Scientist: The target is the ATP synthase epsilon chain from Planctomycetota: MTKTFDLEIITPMKTVFKGLVKNITAMGTQGSFGILIDHAPFITELQTSILTIKDEKDSTVSFAVDGGFFEMVANKAIVLADSCVTKEEIDIVKVREEKRSAEEALSKEEARGQKEHVMATLKRAETWLSLANK

The starting nanobody, numbered sequentially along its chain, is: EVQLVESGGGLVQPGGSLTLSCAASGFTYPIYLMAWYRQAPGKKRELVAGVFRSGTTYYMDSVKGRFTISRDNAKNSVYLQMNSLRAEDTAVYYCAAIKILEDGSYPKYWGQGTLVTVSS

In silico complex, binder last:
């Protein structure tokens, strides 16, 4: 019998998830990490990546996260994300176009002064598409 | 109405120190996160340090051991003590505050920024 802990995933616009989970797997700035109940206090900045949970019914649920923080303290986990979506929320056609446009901008060096921004846009689009194709 | 006003920026030589201050008004305590971000020309705004409502602090790796964030609830202020400054610390520093609202959203509030230049 696996114990559960609280998780909230919050964006500036809304709470995307609030419930009990058995584990969390995510990508921090220093590498991937896994969180179970009774984990020591832990805080990290999140990379643009897939965050995966196992919910209280043993179902695996995945989110695409762009920017943010993860905090686990006293068996309560909070994700503050700049953007966070489920597979169902992704407009694949729109995201493919965003990816193509970013790739084109990067290859033409038109984004010389904004190279980091264009690369971040591309990473987000790739992350969104990876979730959508699961 | 929430307002954040930064001060304490300036020109300093490498190895020097500065203290940044951020005065907040219009907040009701507690605020979930008070933080300092910075943005150098042509770079993304990045989180430098934060102090959570729990009292837990966060620091980006490059500033650990050199910078200290602190909070004075009586004055509704947050501070960033910056020691052993390096040229790569040159940026506009922004104070930010985050409240988590009952409707499950979290608005971010930003100050106008204060420039820190580390140069010989």
């Amino acid at each position: 019998m696996t114990k559960t802990f609280d998780l909230e995933i919050i964006t500036p616009m809304k709470t995307v998830f609030k419930g009990l989970v058995k584990n969390i797997t995510a990508m921090g700035t220093q590498g991937s990490f896994g969180i179970l109940i009774d984990h020591a206090p832990f805080i990290t900045e999140l990379q643009t990546s897939i965050l995966t949970i196992k919910d209280e019914k043993d179902s695996t649920v995945s989110f695409a996260v762009d920017g943010g923080f993860f905090e686990m303290v006293a068996n309560k986990a909070i994700v503050l994300a700049d953007s966070c979506v489920t597979k169902e929320e992704i407009d694949i056609v729109k995201v493919r176009e965003e990816k193509r446009s970013a790739e084109e901008a990067l290859s033409k060096e038109e984004a010389r002064g904004q190279k980091e921004h264009v690369m971040a846009t591309l990473k987000r689009a790739e992350t969104w598409l990876s979730l959508a194709n699961k | 109405e929430v307002q954040l006003v930064e001060s304490g920026g300036g020109l300093v030589q490498p190895g020097g120190s500065l203290t940044l201050s951020c005065a907040a008004s219009g907040f009701t305590y507690p605020i979930y996160l008070m933080a300092w971000y910075r943005q150098a020309p042509g770079k993304k705004r990045e989180l430098v340090a934060g102090v959570f409502r729990s009292g837990t602090t966060y620091y980006m790796d490059s500033v650990k051991g050199r910078f200290t964030i602190s909070r004075d609830n009586a004055k509704n202020s947050v501070y960033l003590q910056m020691n052993s400054l390096r040229a790569e610390d040159t940026a506009v520093y922004y104070c930010a505050a985050i409240k988590i609202l009952e409707d499950g959203s979290y608005p971010k509030y930003w100050g106008q920024g204060t420039l820190v230049t580390v140069s010989s």

Colleague: All structures and outcomes here are computed predictions, unverified by measurement.

Scientist: The first round is p.Tyr32Thr in the binder's CDR1. The starting design has no reliable pose, so Tyr32's contacts are unknown. Should we expect an improvement?

Colleague: Yes, better binding is predicted, and this becomes the baseline. Thr32 only grazes the target's Leu80, so the gain may come from removing an obstructive ring.

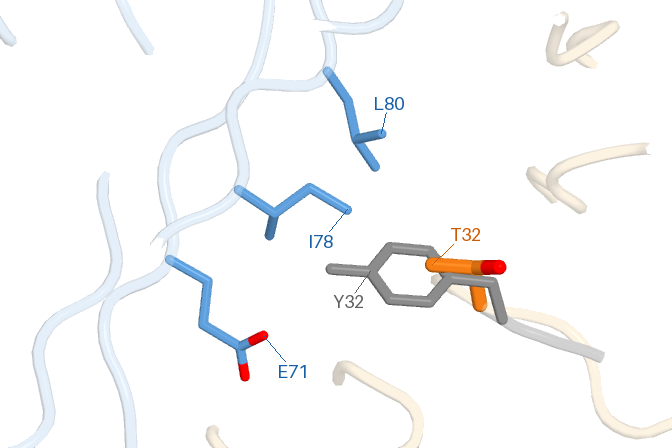
The p.Tyr32Thr edit, with the old side chain gray, the new one orange, and target residues Glu71, Ile78 and Leu80 blue. Dashes in these pictures mark polar contacts in a single prediction; a bond that most other predictions lack is treated as absent in the text.

Scientist: In CDR2, Tyr58 hydrogen-bonds to the target's Thr29 and rests against Ile43 and Thr44. Does p.Tyr58Leu sacrifice binding strength?

Colleague: No, predicted strength is about the same, and the baseline stays. Leucine keeps the Ile43 and Thr44 contacts and adds target Phe69. That may offset losing both the hydrogen bond and binder Leu47's contact with target Glu45.

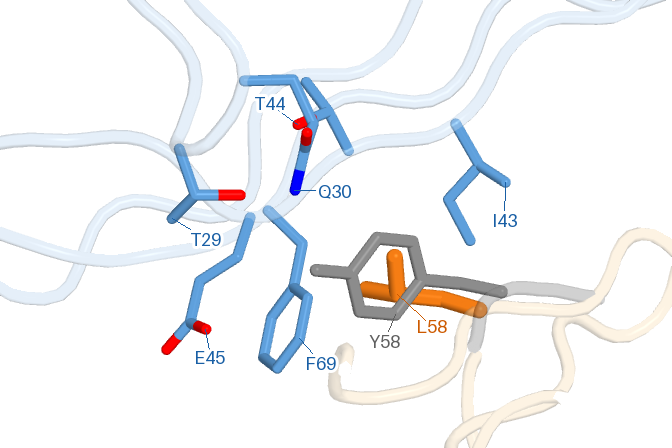
The p.Tyr58Leu edit beside target Thr29, Ile43, Thr44 and Phe69.

Scientist: Binder Phe52, also in CDR2, lies against target Ile43, Glu71 and Leu80. Does binding go down after p.Phe52Asn?

Colleague: Yes, it is predicted to fall sharply, with no dependable pose. A small polar amide probably cannot replace the ring on this largely hydrophobic patch.

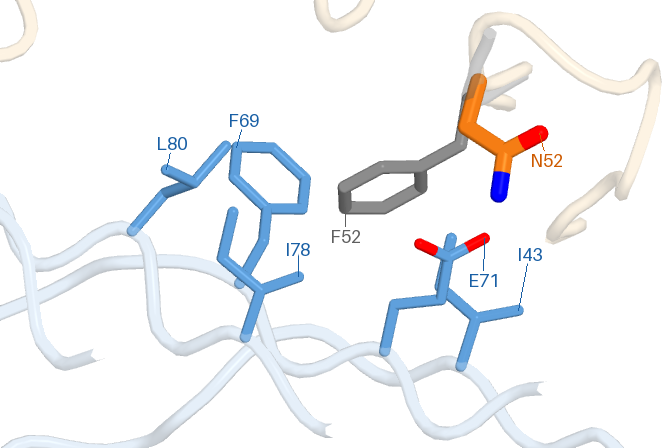
The p.Phe52Asn variant laid onto the baseline pose, with target Ile43, Glu71 and Leu80.

Scientist: CDR1's Leu33 touches target Phe69. Is p.Leu33Ile an improvement or a regression?

Colleague: A predicted regression, with the pose uncertain. Isoleucine is similarly hydrophobic, so its branching nearer the backbone may be the problem.

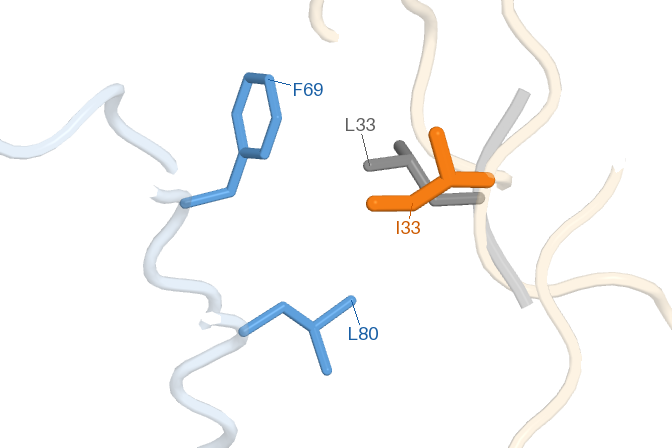
The p.Leu33Ile edit near target Phe69 and Leu80.

Scientist: Back to binder Tyr58, which meets target Thr29, Ile43 and Thr44. Should we expect p.Tyr58Phe to help?

Colleague: No, expect a decline, and no clear pose. The hydroxyl is gone, but leucine also lacks it and holds level, so that alone doesn't explain the result.

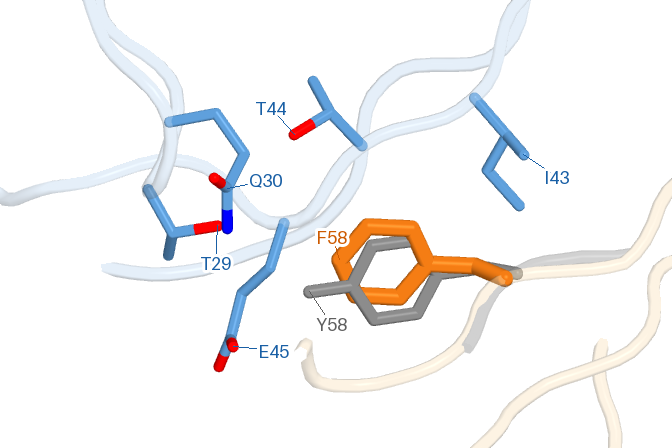
The p.Tyr58Phe edit with target Thr29, Ile43 and Thr44.

Scientist: In CDR3, Ser105 touches target Met13. Its neighbour Tyr106 nestles among target Ile10, Thr11, Pro12, Leu80 and Ala81, pairs its backbone with those of Thr11 and Pro12, and hydrogen-bonds to the backbone of Leu80, Ala81 and Asp82. Does combining p.Ser105Glu and p.Tyr106Trp sacrifice strength?

Colleague: Yes, a large loss is predicted, and the binder cannot be reliably placed. Added charge or bulk could disturb the loop, but this round cannot separate the edits.

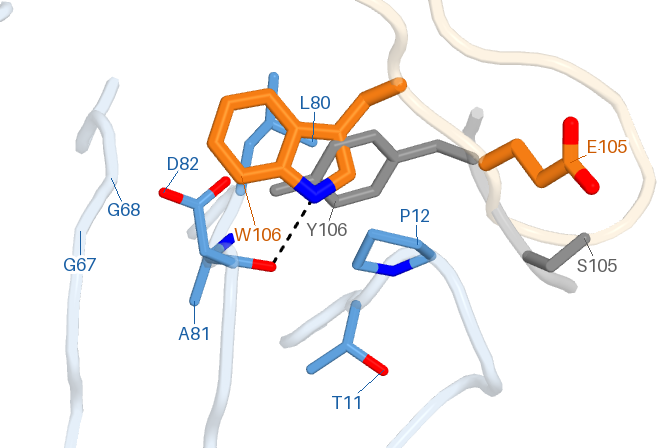
The p.Ser105Glu and p.Tyr106Trp edits near target Thr11, Pro12, Leu80 and Asp82.

Scientist: With p.Tyr106Trp alone, in that same niche, does binding go down?

Colleague: Yes, modelled binding drops, again without a settled pose. Tryptophan is larger and lacks the hydroxyl, so it probably fits less well. The pair's steeper fall suggests Glu105 adds harm there.

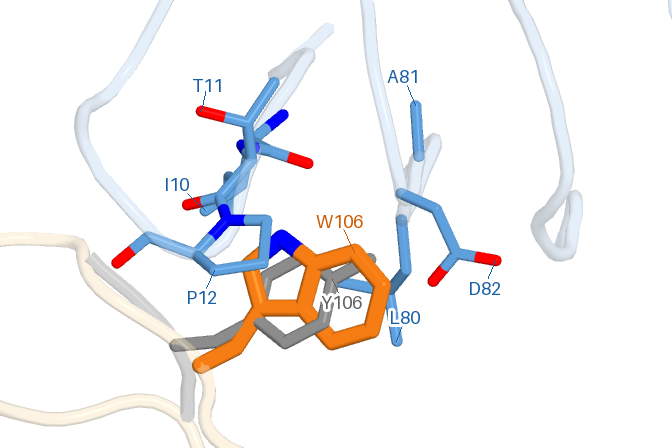
The p.Tyr106Trp edit among target Ile10, Pro12, Leu80 and Asp82.

Scientist: CDR3's Ile100 sits against target Ile10 and Leu80. Is p.Ile100His a step forward or back?

Colleague: A step back in the predictions, with no trustworthy pose. A polar ring likely suits those two aliphatic side chains poorly.

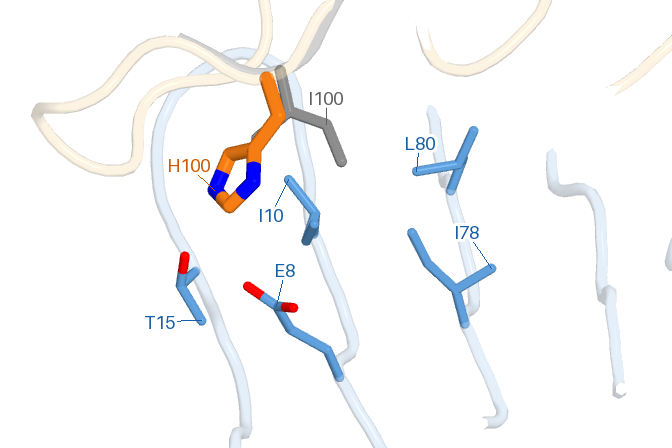
The p.Ile100His edit beside target Ile10, Ile78 and Leu80.

Scientist: If p.Ile100Phe offers the same target pair a hydrophobic ring, should the binder improve?

Colleague: No, expect a steep decline. The pose is uncertain, but hydrophobicity alone seems insufficient, and isoleucine's size and shape probably matter.

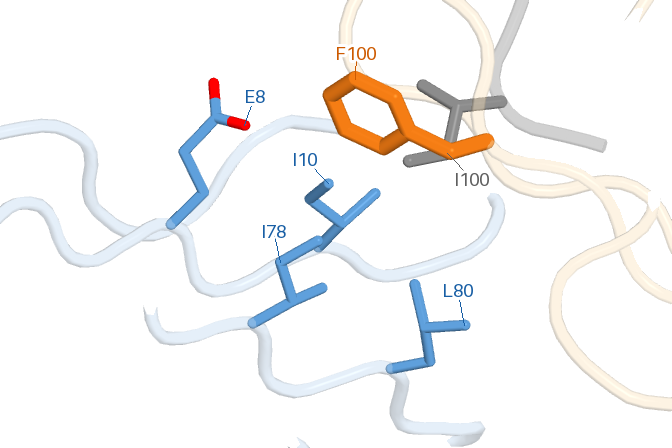
The p.Ile100Phe edit beside target Ile10, Ile78 and Leu80.

Scientist: Binder Tyr106 bridges the target segments around Thr11 and Ala81. Does p.Tyr106Asp cost binding strength?

Colleague: Yes, the predicted cost is large, and no firm pose emerges. Aspartate is probably too short to span the gap, and it would bring negative charge near target Asp82.

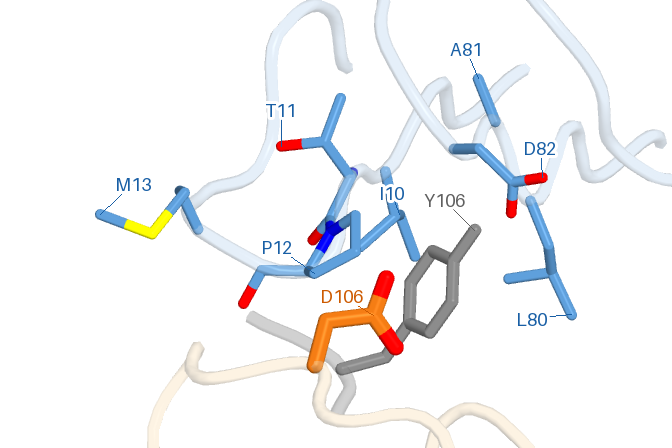
The p.Tyr106Asp variant laid onto the baseline pose, with target Thr11, Ala81 and Asp82.

Scientist: Does binding fall when p.Phe52Gln replaces the binder's ring over target Ile43, Glu71 and Leu80?

Colleague: Yes, computed binding falls a long way, leaving the placement unclear. Glutamine is longer than asparagine yet fares similarly, suggesting this spot needs a broad nonpolar surface.

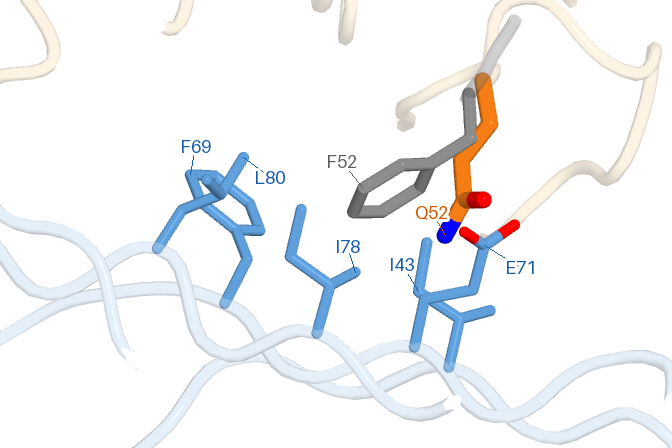
The p.Phe52Gln variant laid onto the baseline pose, with target Ile43, Glu71 and Leu80.

Scientist: In CDR2, Thr56 touches target Ile43 and hydrogen-bonds to Glu71, while Tyr58 meets target Thr29, Ile43 and Thr44. Is p.Thr56Leu with p.Tyr58Leu an improvement or a regression?

Colleague: A large predicted improvement, and both edits enter the baseline. Leu56 covers target Pro41, Ile43 and Val73, and Leu58 covers Ile43, Thr44 and Phe69. Wider hydrophobic packing plausibly outweighs the lost hydrogen bonds. Since Leu58 alone is neutral, Leu56 appears necessary, though the two may cooperate.

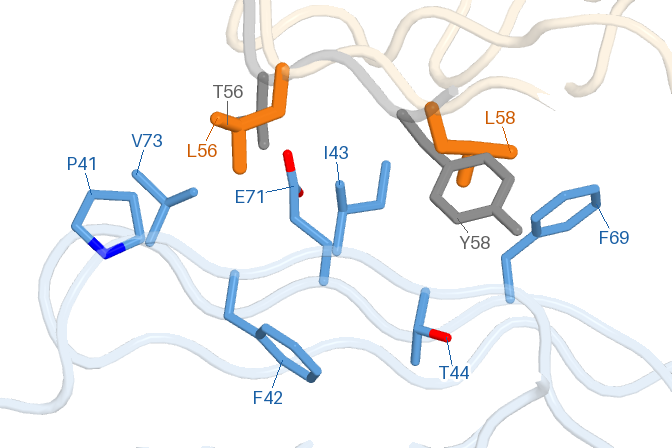
The p.Thr56Leu and p.Tyr58Leu edits with target Pro41, Ile43, Thr44, Phe69 and Val73.

Scientist: Between those leucines, Thr57 only brushes target Ile43. Should we expect a gain from p.Thr57Met?

Colleague: No, expect no meaningful change, so the baseline keeps threonine. Methionine also just skims Ile43, suggesting this side chain contributes little to the interface.

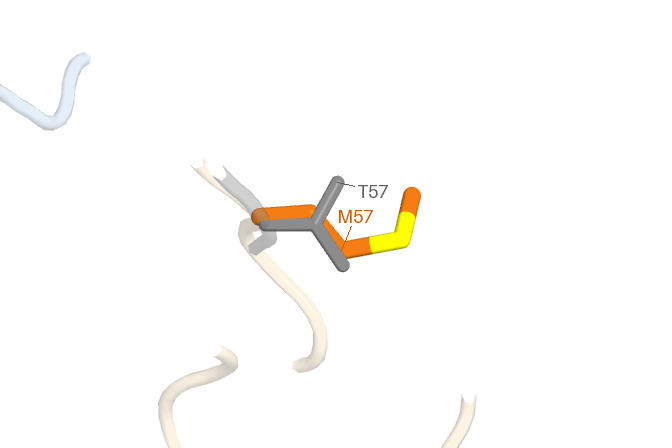
The p.Thr57Met edit, with no target residue close enough to draw.

Scientist: On this baseline, binder Tyr106 keeps its packing and its hydrogen bonds, except the one to target Asp82. Does p.Tyr106Trp sacrifice strength here?

Colleague: Yes, predicted strength drops. Tryptophan retains the packing and backbone pairing and also touches Asp82, but its side chain bonds to the backbone of target Ile10 and Thr11 instead of Leu80 and Ala81. Tyrosine's hydrogen-bonded link between the two segments may be what counts.

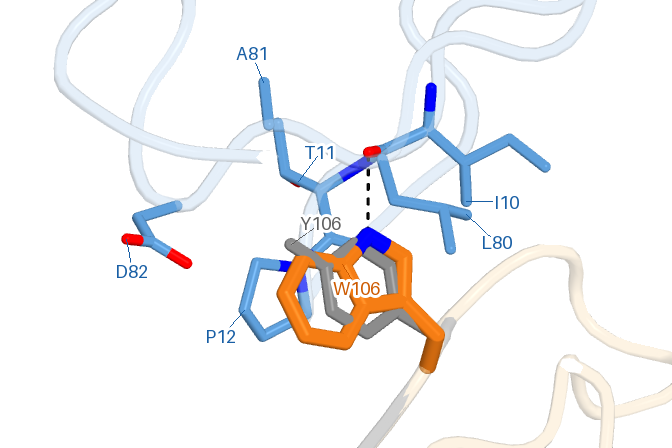
The p.Tyr106Trp edit with target Ile10, Thr11, Leu80 and Ala81.

Scientist: Binder Ile100 still leans on target Ile10 and Leu80. Does binding go down with p.Ile100Lys?

Colleague: Yes, it is expected to drop heavily, and the pose is unresolved. Burying a charge against those nonpolar residues is probably costly.

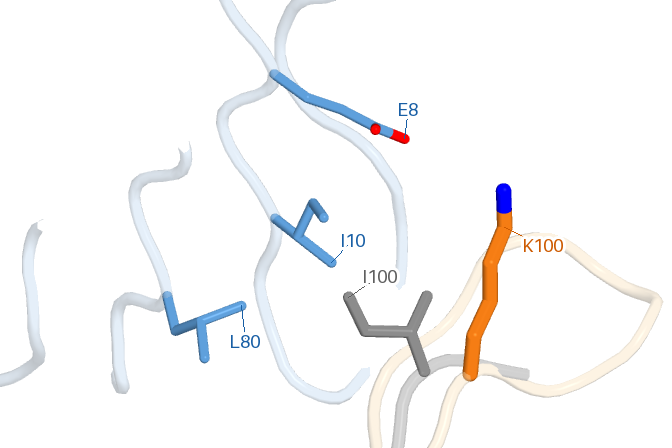
The p.Ile100Lys edit near target Glu8, Ile10 and Leu80.

Scientist: Binder Phe52 now contacts target Phe69 as well as Ile43, Glu71 and Leu80, and binder Tyr106 holds its bridge. Is p.Phe52His with p.Tyr106Val better or worse than the baseline?

Colleague: Much worse in the predictions, with no reliable pose. Histidine is more polar than phenylalanine, and valine lacks tyrosine's reach and hydroxyl. Either or both could be responsible.

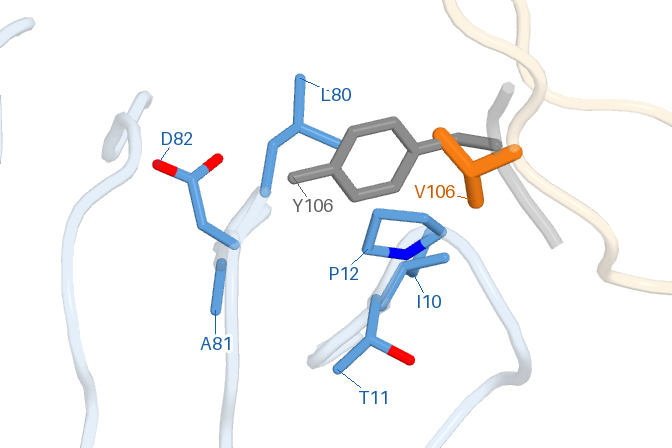
The p.Tyr106Val edit laid onto the baseline pose, with target Ile10, Pro12, Leu80 and Ala81.

Scientist: Binder Leu58 meets target Ile43, Thr44 and Phe69, and CDR3's Ile98 meets target Leu80. Should we expect p.Leu58Lys with p.Ile98Phe to improve things?

Colleague: No, expect a decline. Lys58 keeps only Ile43, Phe98 makes no consistent contact, and binder Tyr106 loses its packing and hydrogen bond with target Ala81. Thinner packing likely explains it, though neither edit can be singled out.

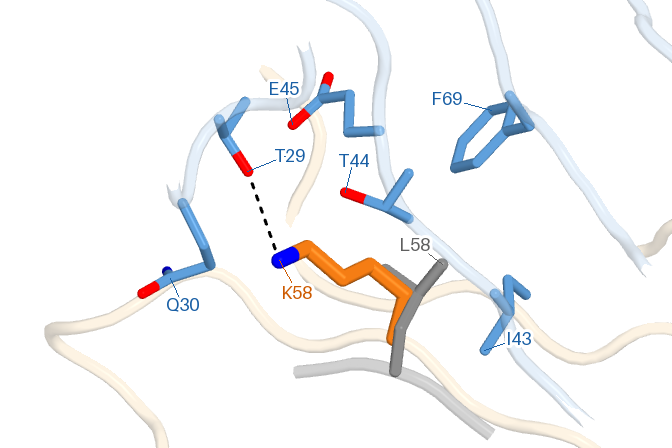
The p.Leu58Lys edit beside target Ile43, Thr44 and Phe69.

Scientist: CDR3's Pro107 scarcely reaches target Pro12. Does p.Pro107Ala sacrifice strength?

Colleague: No, predicted strength improves greatly, and the edit joins the baseline. Ala107 has no lasting target contact. Binder Tyr106 gains a hydrogen bond to target Asp82 but loses its backbone bond with Pro12, and binder Lys108 loses its salt bridge to Asp82. These contacts don't readily explain the gain, but removing proline's constraint may let the loop settle differently.

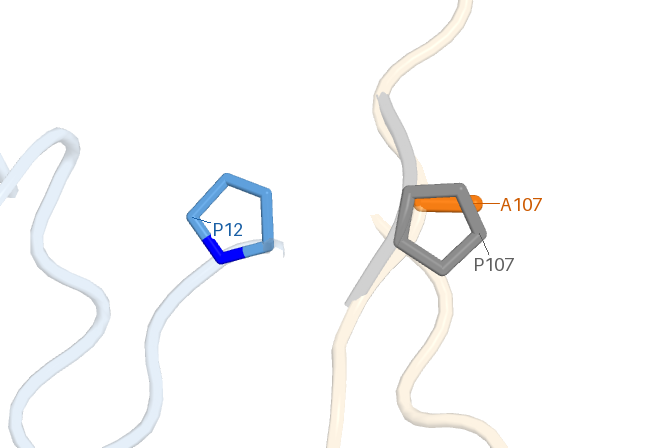
The p.Pro107Ala edit near target Pro12.

Scientist: Which design is best overall?

Colleague: The one carrying p.Tyr32Thr, p.Thr56Leu, p.Tyr58Leu and p.Pro107Ala, predicted to bind far better than the start, with a confident interface: EVQLVESGGGLVQPGGSLTLSCAASGFTYPITLMAWYRQAPGKKRELVAGVFRSGLTLYMDSVKGRFTISRDNAKNSVYLQMNSLRAEDTAVYYCAAIKILEDGSYAKYWGQGTLVTVSS

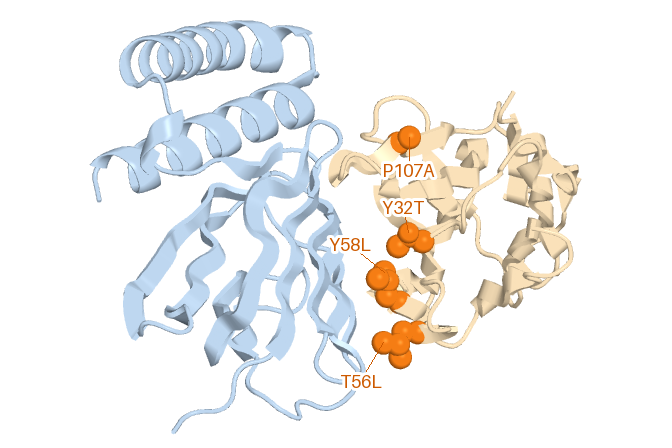
The final complex, with the target pale blue, the binder pale orange, and side chains that differ from the start as orange spheres.

Scientist: What does this target want from a binder?

Colleague: The predictions favor well-fitted hydrophobic side chains over the target's strand residues Ile10, Ile43, Phe69 and Leu80. The binder supplies an aromatic Phe52, leucines at 33, 47, 56 and 58, and isoleucines at 98 and 100. Position 106 favors tyrosine, which combines packing with hydrogen bonds to two target segments. Further hydrogen bonds join binder Ser54, Asp61 and Gly104 to target Glu71, Gln30 and Thr15 respectively, though no edit tests them. At the margins, threonine is favored over tyrosine at 32, and alanine over proline at 107.

The predictions argue against polar replacements at 52, rings or positive charge at 100, and tryptophan or aspartate at 106. Even conservative choices, isoleucine at 33 or phenylalanine at 58, are disfavored, so shape appears to matter alongside hydrophobicity.